The starting design is an antibody Fv that sits across strands and loops of a cupin domain-containing protein from Acidobacteriota. Its heavy chain meets mostly charged and polar residues, while its light chain covers a more hydrophobic patch. All structures and binding effects here are computed, not measured.

Target: MSSLPRLYQWDEIALEKVTEMVARKVVVGDREMLAQVYLKQGTLVPLHEHESEQMTYVLQGALRFLVDGEELTVREGEVLRIPGHRAHQVVALEDTFVLGVFSPVRNAVTA

Starting design: VH: EVQLVESGGGLVQPGGSLRLSCAASEFSFSDYRMSWVRQAPGKGLEWVSVIFYDGRTKYADSVKGRFTISRDNSKNTLYLQMNSLRAEDTGVYYCARLYLSELDYWGQGTLVTVSS VL: DIQMTQSPSSLSASVGDRVTITCQASQDIFFNLNWYQQKPGKAPKLLIFDADTLETGVPSRFSASGSGTDFTFTISSLQPEDIATYYCHQGLFYPQTFGQGTRLEIK

Predicted complex (target, then binder):
């Protein structure tokens, strides 16, 4: 069952409201996951870290990352790669839409 | 329970050198950043240095160029090589584990005295 | 560098009193403010992280709040075992920095 090909259509995946400021859709494979993430201007994603390597592709808007105490601004059309276990915090500078890629799959289970 | 045990403190003359060790156990040492924090007698806490799990390092300006933090993940041990020691380096040196932005576990400390 | 200004430097209170300590950061540190307790002759111990979250095993009489630059630490009903020096700390930016400490005594 997990070994069979699957076609996913983003517009048919239910939008999950994570907070009042953040919503997402996820597609989970065996070794990676894709997340479409929508962030309202001013959104703070608090400092966190995870095993998974992360690539954040900003499709619209801009994000300010703090990674290991260093500021990096990622704008429309840019991709930031964050190796696993690197602490990072994010502020949305405007309404922002990103494609996040994580490998391995994150264990971000809602409690 | 996470355990951190410092050793290697002692009395040393100004200009001398000393190497501190911190033995870590009961957690996956290689997955964490590790820090040294010091405390002069009767004074507050001062951050000294951090080493990342991949070997990157950062230092307080007061020790930069004189101190070298290192780690041996195969031995679960953190080190601080202290060279060109000064009287103001006197204090208790703590090994601490860094998670996100907090120092969640601390060792008992080892005393370094720099005196003529 | 971020300066952490802690107030008061020392205080004396009776068992059962409400105790409040403040901490100001010279720059916005968001919620990245930690509180440590250090008893005489001992290593510091993390009590509170993320400005308001109690570490496991910390008694509920301890609480904290704040964000940005202004933070508050409270002991709702002081106990004899709370004799210690308390430190605020930010670890978001390097160099990491501590407040100067607040020495708490029981009358």
């Amino acid at each position: 069952m997990s070994s069979l090909p699957r076609l996913y259509q983003w517009d048919e995946i239910a939008l999950e409201k994570v907070t009042e400021m953040v919503a997402r859709k996820v597609v989970v494979g065996d070794r990676e996951m894709l997340a479409q993430v929508y962030l309202k201007q001013g959104t703070l994603v608090p400092l966190h870290e995870h095993e998974s390597e992360q690539m954040t592709y900003v499709l619209q808007g801009a994000l300010r990352f703090l990674v290991d105490g260093e500021e990096l601004t990622v704008r429309e059309g840019e991709v930031l790669r964050i190796p696993g276990h690197r602490a990072h915090q994010v502020v949305a500078l405007e309404d922002t839409f990103v494609l996040g890629v994580f490998s391995p799959v994150r264990n971000a289970v809602t409690a | 329970e996470v355990q951190l045990v410092e050793s290697g403190g002692g009395l040393v003359q100004p200009g001398g050198s000393l190497r501190l060790s911190c033995a870590a156990s009961e957690f996956s040492f290689s997955d964490y950043r590790m820090s040294w924090v010091r405390q002069a007698p009767g004074k507050g806490l001062e951050w000294v240095s951090v080493i990342f799990y991949d070997g990157r390092t950062k230092y307080a300006d007061s020790v930069k160029g004189r101190f070298t933090i290192s780690r041996d993940n195969s031995k679960n041990t953190l080190y601080l090589q202290m060279n060109s020691l000064r009287a103001e380096d006197t204090g208790v040196y703590y090994c601490a584990r860094l998670y996100l932005s907090e120092l969640d576990y601390w060792g008992q400390g080892t005393l370094v005295t720099v005196s003529s | 560098d971020i300066q952490m200004t802690q107030s008061p430097s020392s205080l004396s209170a009776s068992v059962g009193d409400r105790v409040t300590i403040t901490c100001q950061a010279s720059q916005d540190i968001f919620f990245n403010l930690n509180w440590y307790q250090q008893k005489p002759g001992k290593a510091p111990k993390l009590l509170i992280f993320d400005a308001d979250t109690l570490e496991t095993g910390v008694p509920s009489r301890f609480s904290a709040s704040g964000s940005g630059t202004d933070f508050t630490f409270t002991i709702s009903s002081l106990q004899p075992e709370d004799i210690a020096t308390y430190y605020c700390h930010q670890g978001l930016f390097y160099p990491q920095t501590f407040g100067q400490g607040t020495r708490l005594e029981i009358k």

Numbering is sequential along each chain. Heavy D54, R56 and K58 form salt bridges with target R86, D68 and E70, respectively, and heavy L100 rests against target L47, H48 and E49. Light F30, F31, L92 and F93 spread over target L44, L47, L66 and V91, and light N32 hydrogen-bonds to target Q89.

Each trial is built on and compared with the template, meaning the best design so far.

## Trial 1: Heavy 100, light 94

Heavy L100S replaces the leucine lying against target L47, H48 and E49, and light Y94I replaces a ring resting on target D68. By the model, the variant is far less likely to bind, so the template stays. No reliable pose emerges. Serine probably gives up useful nonpolar packing, though either mutation could be responsible.

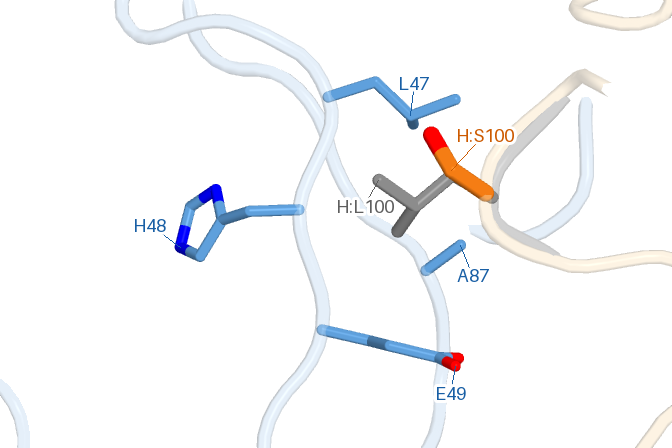
Heavy L100S is overlaid on the template's pose near target L47, H48, E49 and A87, with the old side chain gray, the new one orange and target residues blue. Here and below, any dashes link polar atoms that lie close in one sampled model; the description keeps to bonds found in a majority of the models.

## Trial 2: Heavy 28, light 31

Heavy S28T alters a residue with no lasting target contact, while light F31V removes a ring from target L44. The model finds binding more likely, and both mutations enter the template. Neither new side chain touches the target consistently, so the contacts leave the gain unexplained.

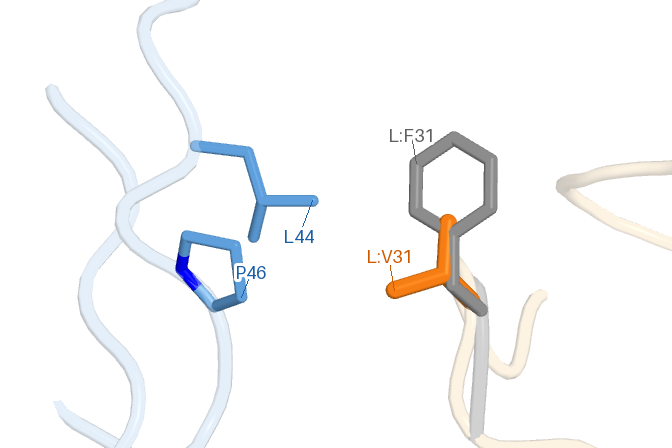
Light F31V is shown beside target L44 and P46.

## Trial 3: Heavy 53, light 30

Heavy Y53K replaces a tyrosine that leans on target H85 and hydrogen-bonds to its backbone. Light F30Y adds a hydroxyl to the ring covering target L44, Q89 and V91. This pair is more likely to bind in the model and is carried forward.

Heavy K53 and R33 now both form salt bridges with target E49, which heavy Y99 stops touching. Light Y30 keeps the ring's packing and adds a hydrogen bond to target R64. Either the charge pairing or the hydroxyl could account for the gain.

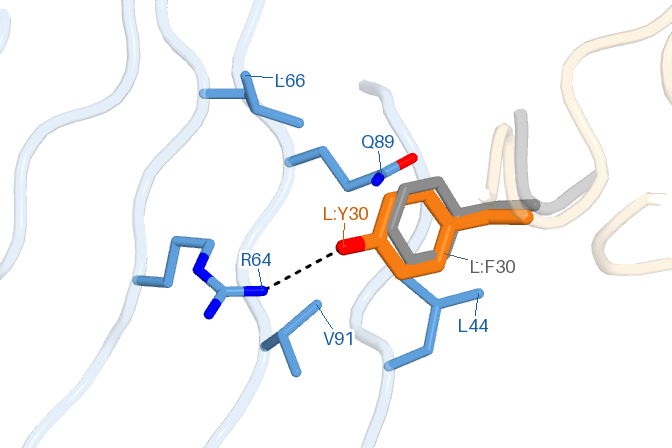
Light F30Y appears among target L44, R64, L66, Q89 and V91.

## Trial 4: Light 30 and 92

Light Y30M/L92E changes the tyrosine bonded to target R64 and the leucine touching target L47 and L66. Binding becomes far less likely by the model, and the pair is dropped. The complex cannot be placed with confidence. Plausibly, a carboxylate is costly beside leucines, and methionine cannot replace the ring and hydroxyl.

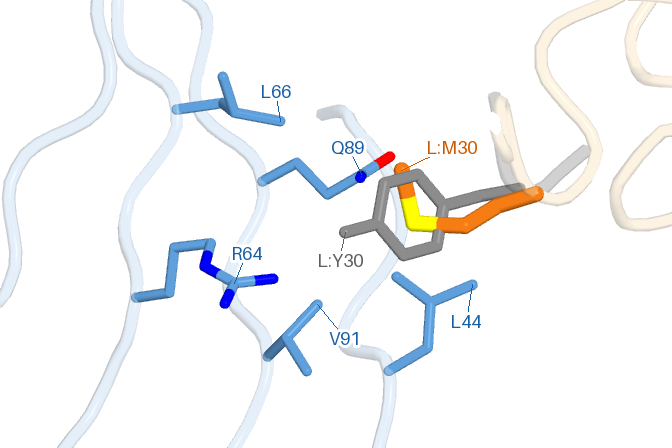
Light Y30M is overlaid on the template's pose near target L44, R64, L66, Q89 and V91.

## Trial 5: Heavy 33 and 100

Heavy R33W/L100G replaces an arginine paired with target E49 and the leucine against target L47 through E49. The model rates this far less likely to bind, leaving the template unchanged. There is no dependable pose, but losing charge and packing at the same target loop is a likely cause.

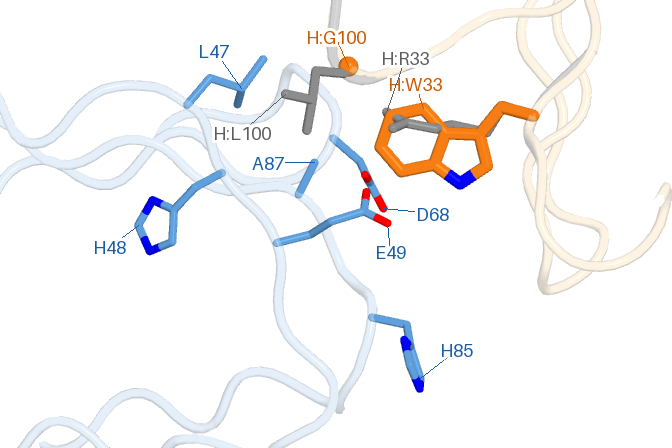
Heavy R33W/L100G is overlaid on the template's pose near target L47, H48, E49, D68 and H85.

## Trial 6: Heavy 53 and 56

Heavy K53P/R56K alters the salt-bridge partners of target E49 and D68, respectively. Predicted to be far less likely to bind, the variant is discarded. Heavy K56 still pairs with target D68, but the pose shifts, heavy P53 makes no stable contact, and heavy R33 lets go of target E49. Proline may disturb the loop as well as removing a useful charge.

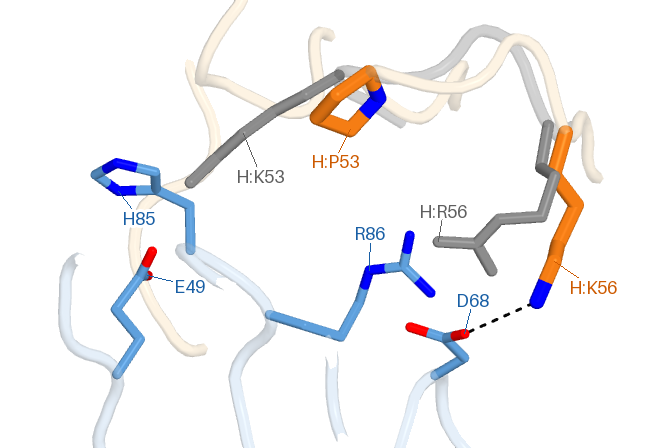
Heavy K53P/R56K is shown with target E49, D68, H85 and R86.

## Trial 7: Heavy 101, light 30

Heavy S101D changes a serine grazing target L47, and light Y30R replaces the tyrosine contacting target L44, R64, Q89 and V91. The result is far less likely to bind, by the model, and is not kept. Without a trustworthy pose the reason is a guess: the arginine may repel target R64, or the aspartate may be poorly solvated.

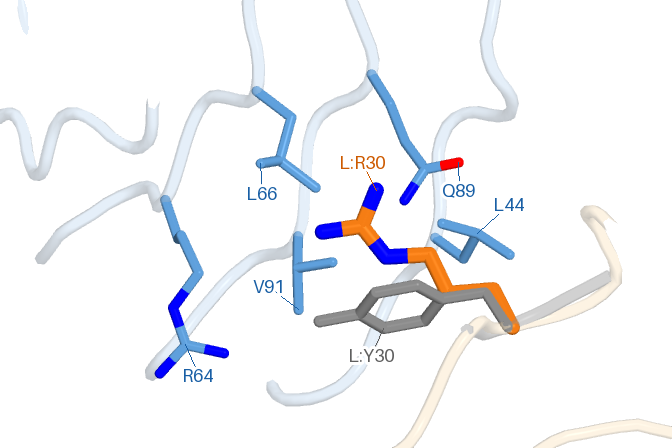
Light Y30R is overlaid on the template's pose near target L44, R64, L66, Q89 and V91.

## Trial 8: Light 93 and 94

Light F93V/Y94N exchanges the rings lying on target L66 and on target D68 and G69. The model considers binding less likely, so both rings stay. Light V93 only brushes target G69, and light N94 scarcely reaches target D68, suggesting that these side chains are too short to fill the space.

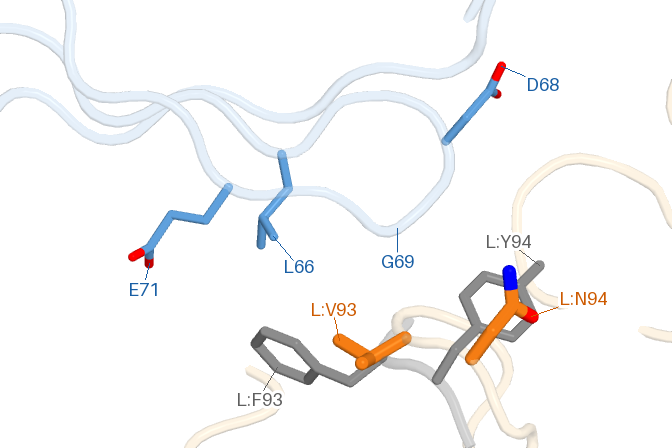
Light F93V/Y94N appears beside target L66, D68, G69 and E71.

## Trial 9: Heavy 56 and 100

Heavy R56Q/L100F replaces an arginine that pairs with target D68 near the like-charged target R86, along with the leucine on target L47 through E49. Modelled binding is far less likely, and the template holds. The pose is uncertain. The lost salt bridge may outweigh any relief from repulsion, and phenylalanine may fit poorly where leucine sits.

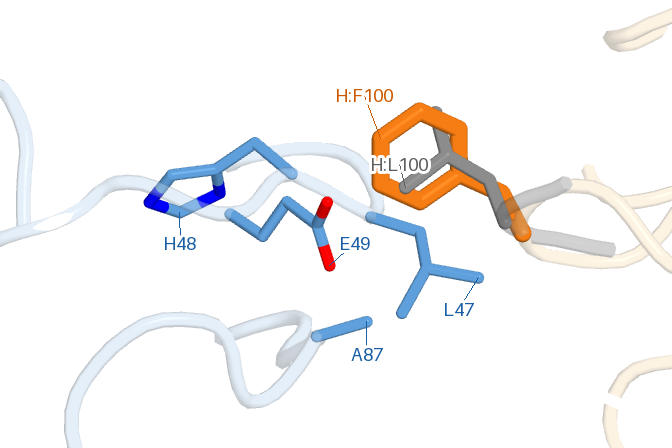
Heavy L100F is shown with target L47, H48, E49 and A87.

## Trial 10: Light 29 and 31

Light I29V/V31I changes residues that have no persistent target contact. The variant is more likely to bind, by the model, and becomes the template. Light I31 reaches target L44 and P46, while light Y30 gives up target L44 and Q89 and gains a hydrogen bond to target E71. Isoleucine's extra carbon plausibly improves nonpolar coverage, though light V29 may help position the loop.

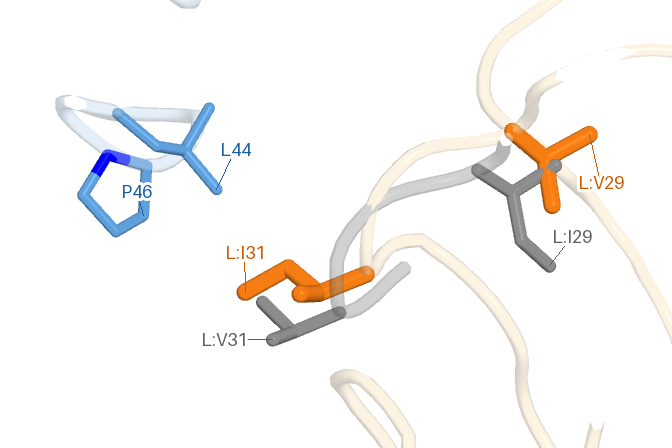
Light I29V/V31I appears near target L44 and P46.

## Trial 11: Heavy 31 and 52

Heavy D31I/F52Y changes an aspartate without steady contacts and the ring against target D68. The model makes this pair far less likely to bind, and neither is retained. Heavy Y52 still rests on target D68, but heavy K53 loses its salt bridge to target E49. That indirect loss may explain the drop.

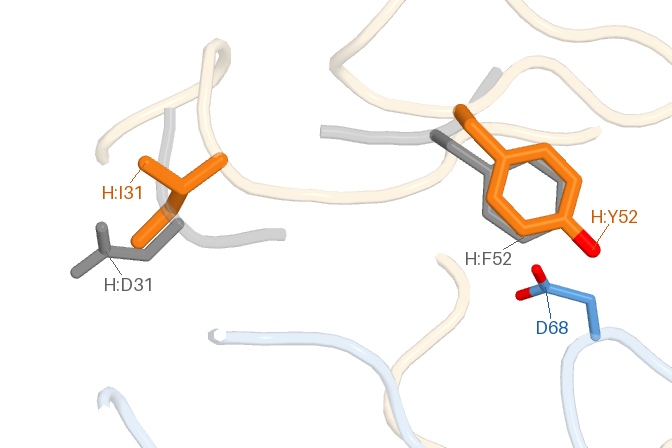
Heavy D31I/F52Y is shown with target D68.

## Trial 12: Light 30 and 93

In light Y30N/F93Y, the outgoing tyrosine hydrogen-bonds to target R64 and E71 and covers target L66 and V91. The outgoing phenylalanine touches target L66 and E71. Binding is predicted to be far less likely, so the template stands.

Light N30 contacts only target L44. Light Y93 keeps its packing and hydrogen-bonds to target E71, and heavy R33 pairs with target D68. These additions apparently cannot make up for losing light Y30.

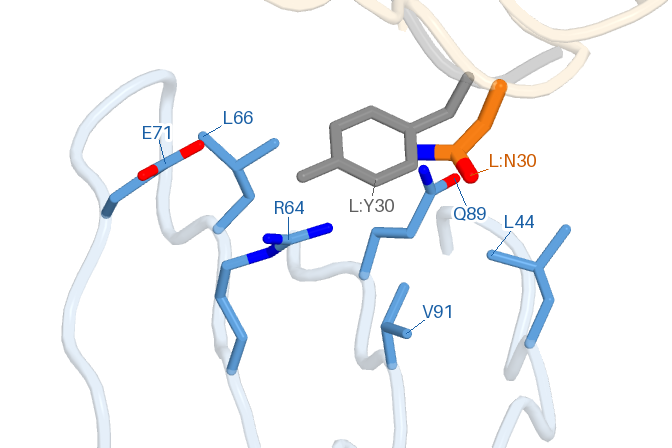
Light Y30N appears among target L44, R64, L66, E71, Q89 and V91.

## Trial 13: Heavy 53, light 32

Heavy K53H replaces a lysine that now engages both target E49 and the backbone of target H85. Light N32H replaces the hydrogen-bond partner of target Q89. Far less likely to bind in the model, this variant is set aside. No convincing pose results, but mostly neutral histidine is probably a poor substitute for lysine's charge, and may crowd the asparagine's site.

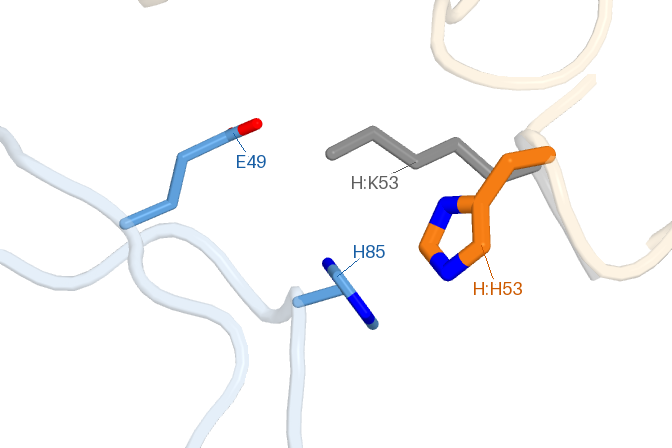
Heavy K53H is overlaid on the template's pose near target E49 and H85.

## Trial 14: Heavy 52, light 92

Heavy F52W enlarges the ring on target D68, and light L92A shortens the side chain on target L47 and L66. The model finds binding about as likely as before, and the template is unchanged. Heavy W52 adds a hydrogen bond to target D68, light A92 merely skims target L66 and G69, and light Y30 leaves target L66. Gain and loss may cancel, or both may be small.

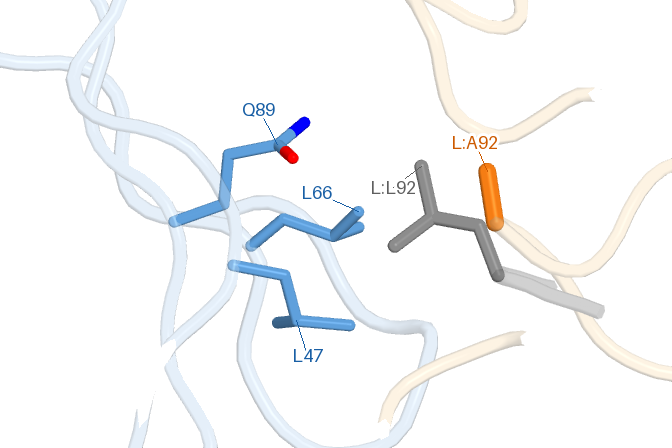
Light L92A is shown beside target L47, L66 and Q89.

## Trial 15: Heavy 29 and 102

Heavy F29V/E102R alters residues that make no regular contact with the target. By the model, this design is more likely to bind, and both mutations are adopted. The new residues also lack stable contacts, so the interface offers no direct explanation. Loop shape or overall charge might contribute.

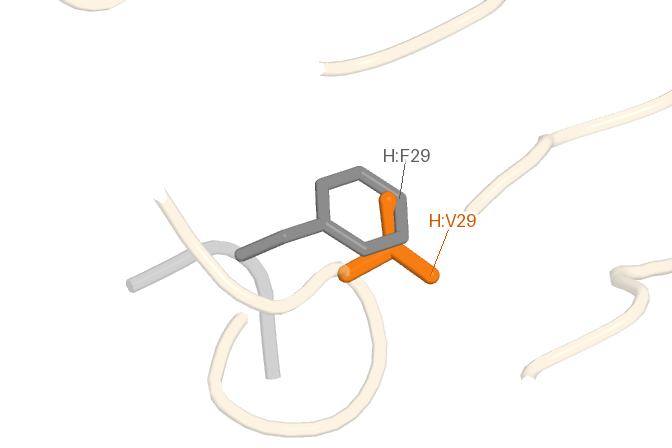
Heavy F29V is shown with no target residue close enough to draw.

## Trial 16: Heavy 100 and 101

Heavy L100G/S101A trims the leucine against target L47 through E49 and the serine brushing target L47. The pair comes out far less likely to bind in the model and is rejected. Both new residues only graze target L47, and heavy K53 loses its hydrogen bond to the target H85 backbone. The missing leucine side chain is the likelier cause.

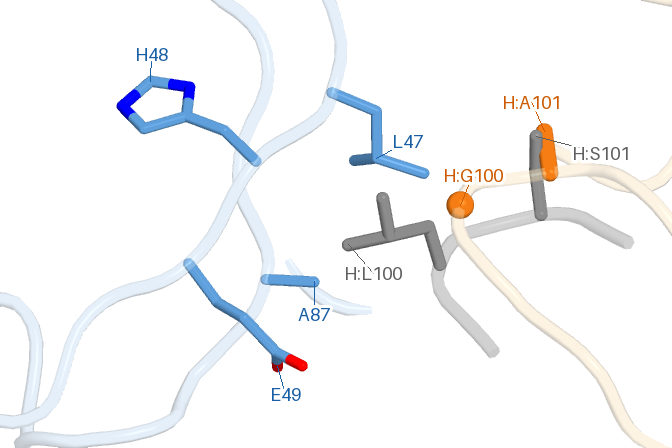
Heavy L100G/S101A appears near target L47, H48, E49 and A87.

## Trial 17: Heavy 53, light 31

Heavy K53V replaces the lysine engaging target E49 and H85, while light I31A shortens the isoleucine on target L44 and P46. The model judges binding far less likely, and neither mutation survives.

Both new residues lose steady contact. Heavy Y99 returns to target E49, light Y30 moves from target L66 and E71 back to target L44 and Q89, and light F93 leaves target E71. This rearrangement seemingly cannot replace the lost charge and packing.

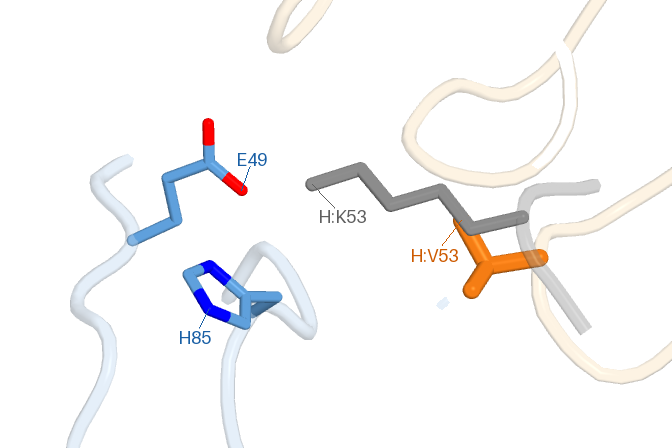
Heavy K53V is shown with target E49 and H85.

## Trial 18: Heavy 54 and 100

Heavy D54E/L100T lengthens the acid paired with target R86 and replaces the leucine on target L47 through E49. The variant is less likely to bind, by the model, so the template remains. Heavy E54 keeps the salt bridge but approaches the negative target D68, and heavy T100 contacts only target L47. Repulsion and reduced packing could both contribute.

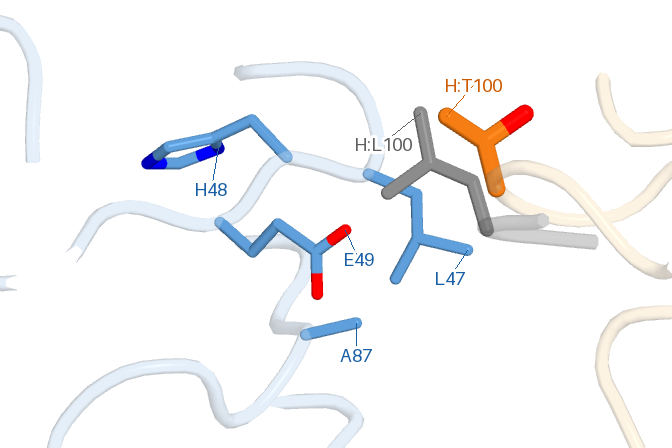
Heavy L100T appears beside target L47, H48, E49 and A87.

## What the predictions favor

The best design comes from trial 15 and is predicted to be far more likely to bind than the start. It carries heavy S28T/F29V/Y53K/E102R and light I29V/F30Y/F31I.

Final design: VH: EVQLVESGGGLVQPGGSLRLSCAASEFTVSDYRMSWVRQAPGKGLEWVSVIFKDGRTKYADSVKGRFTISRDNSKNTLYLQMNSLRAEDTGVYYCARLYLSRLDYWGQGTLVTVSS VL: DIQMTQSPSSLSASVGDRVTITCQASQDVYINLNWYQQKPGKAPKLLIFDADTLETGVPSRFSASGSGTDFTFTISSLQPEDIATYYCHQGLFYPQTFGQGTRLEIK

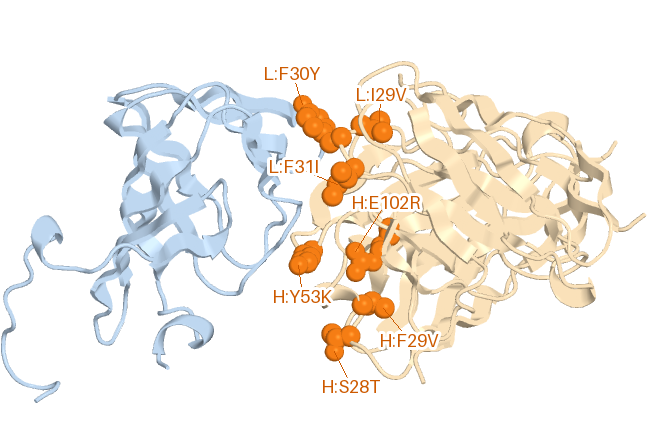
The final complex has the target in pale blue and the binder in pale orange, with side chains that differ from the start as orange spheres.

Because mutations come in pairs, preferences at single positions are inferences. On the heavy chain, the predictions favor matched charges: K53 for target E49, a short acid at 54 for target R86, and positive residues at 56 and 58 for target D68 and E70. An aromatic ring at heavy 52 also rests on target D68. Heavy 100 appears to need a medium-sized aliphatic side chain against target L47 through E49, since every variant replacing that leucine fares worse.

On the light chain, they favor hydrophobic coverage with polar edges. Light Y30 combines packing with hydrogen bonds to target R64 and E71, light I31 covers target L44 and P46, and light N32 bonds to target Q89. Rings at light 93 and 94 cover the target stretch from L66 to E71, while light 92 tolerates alanine, at least alongside heavy W52.

The predictions argue against removing the charge at heavy 53, shrinking or enlarging heavy L100, replacing the light chain's contacting rings with nonaromatic side chains, and placing new charges against the target's hydrophobic patch.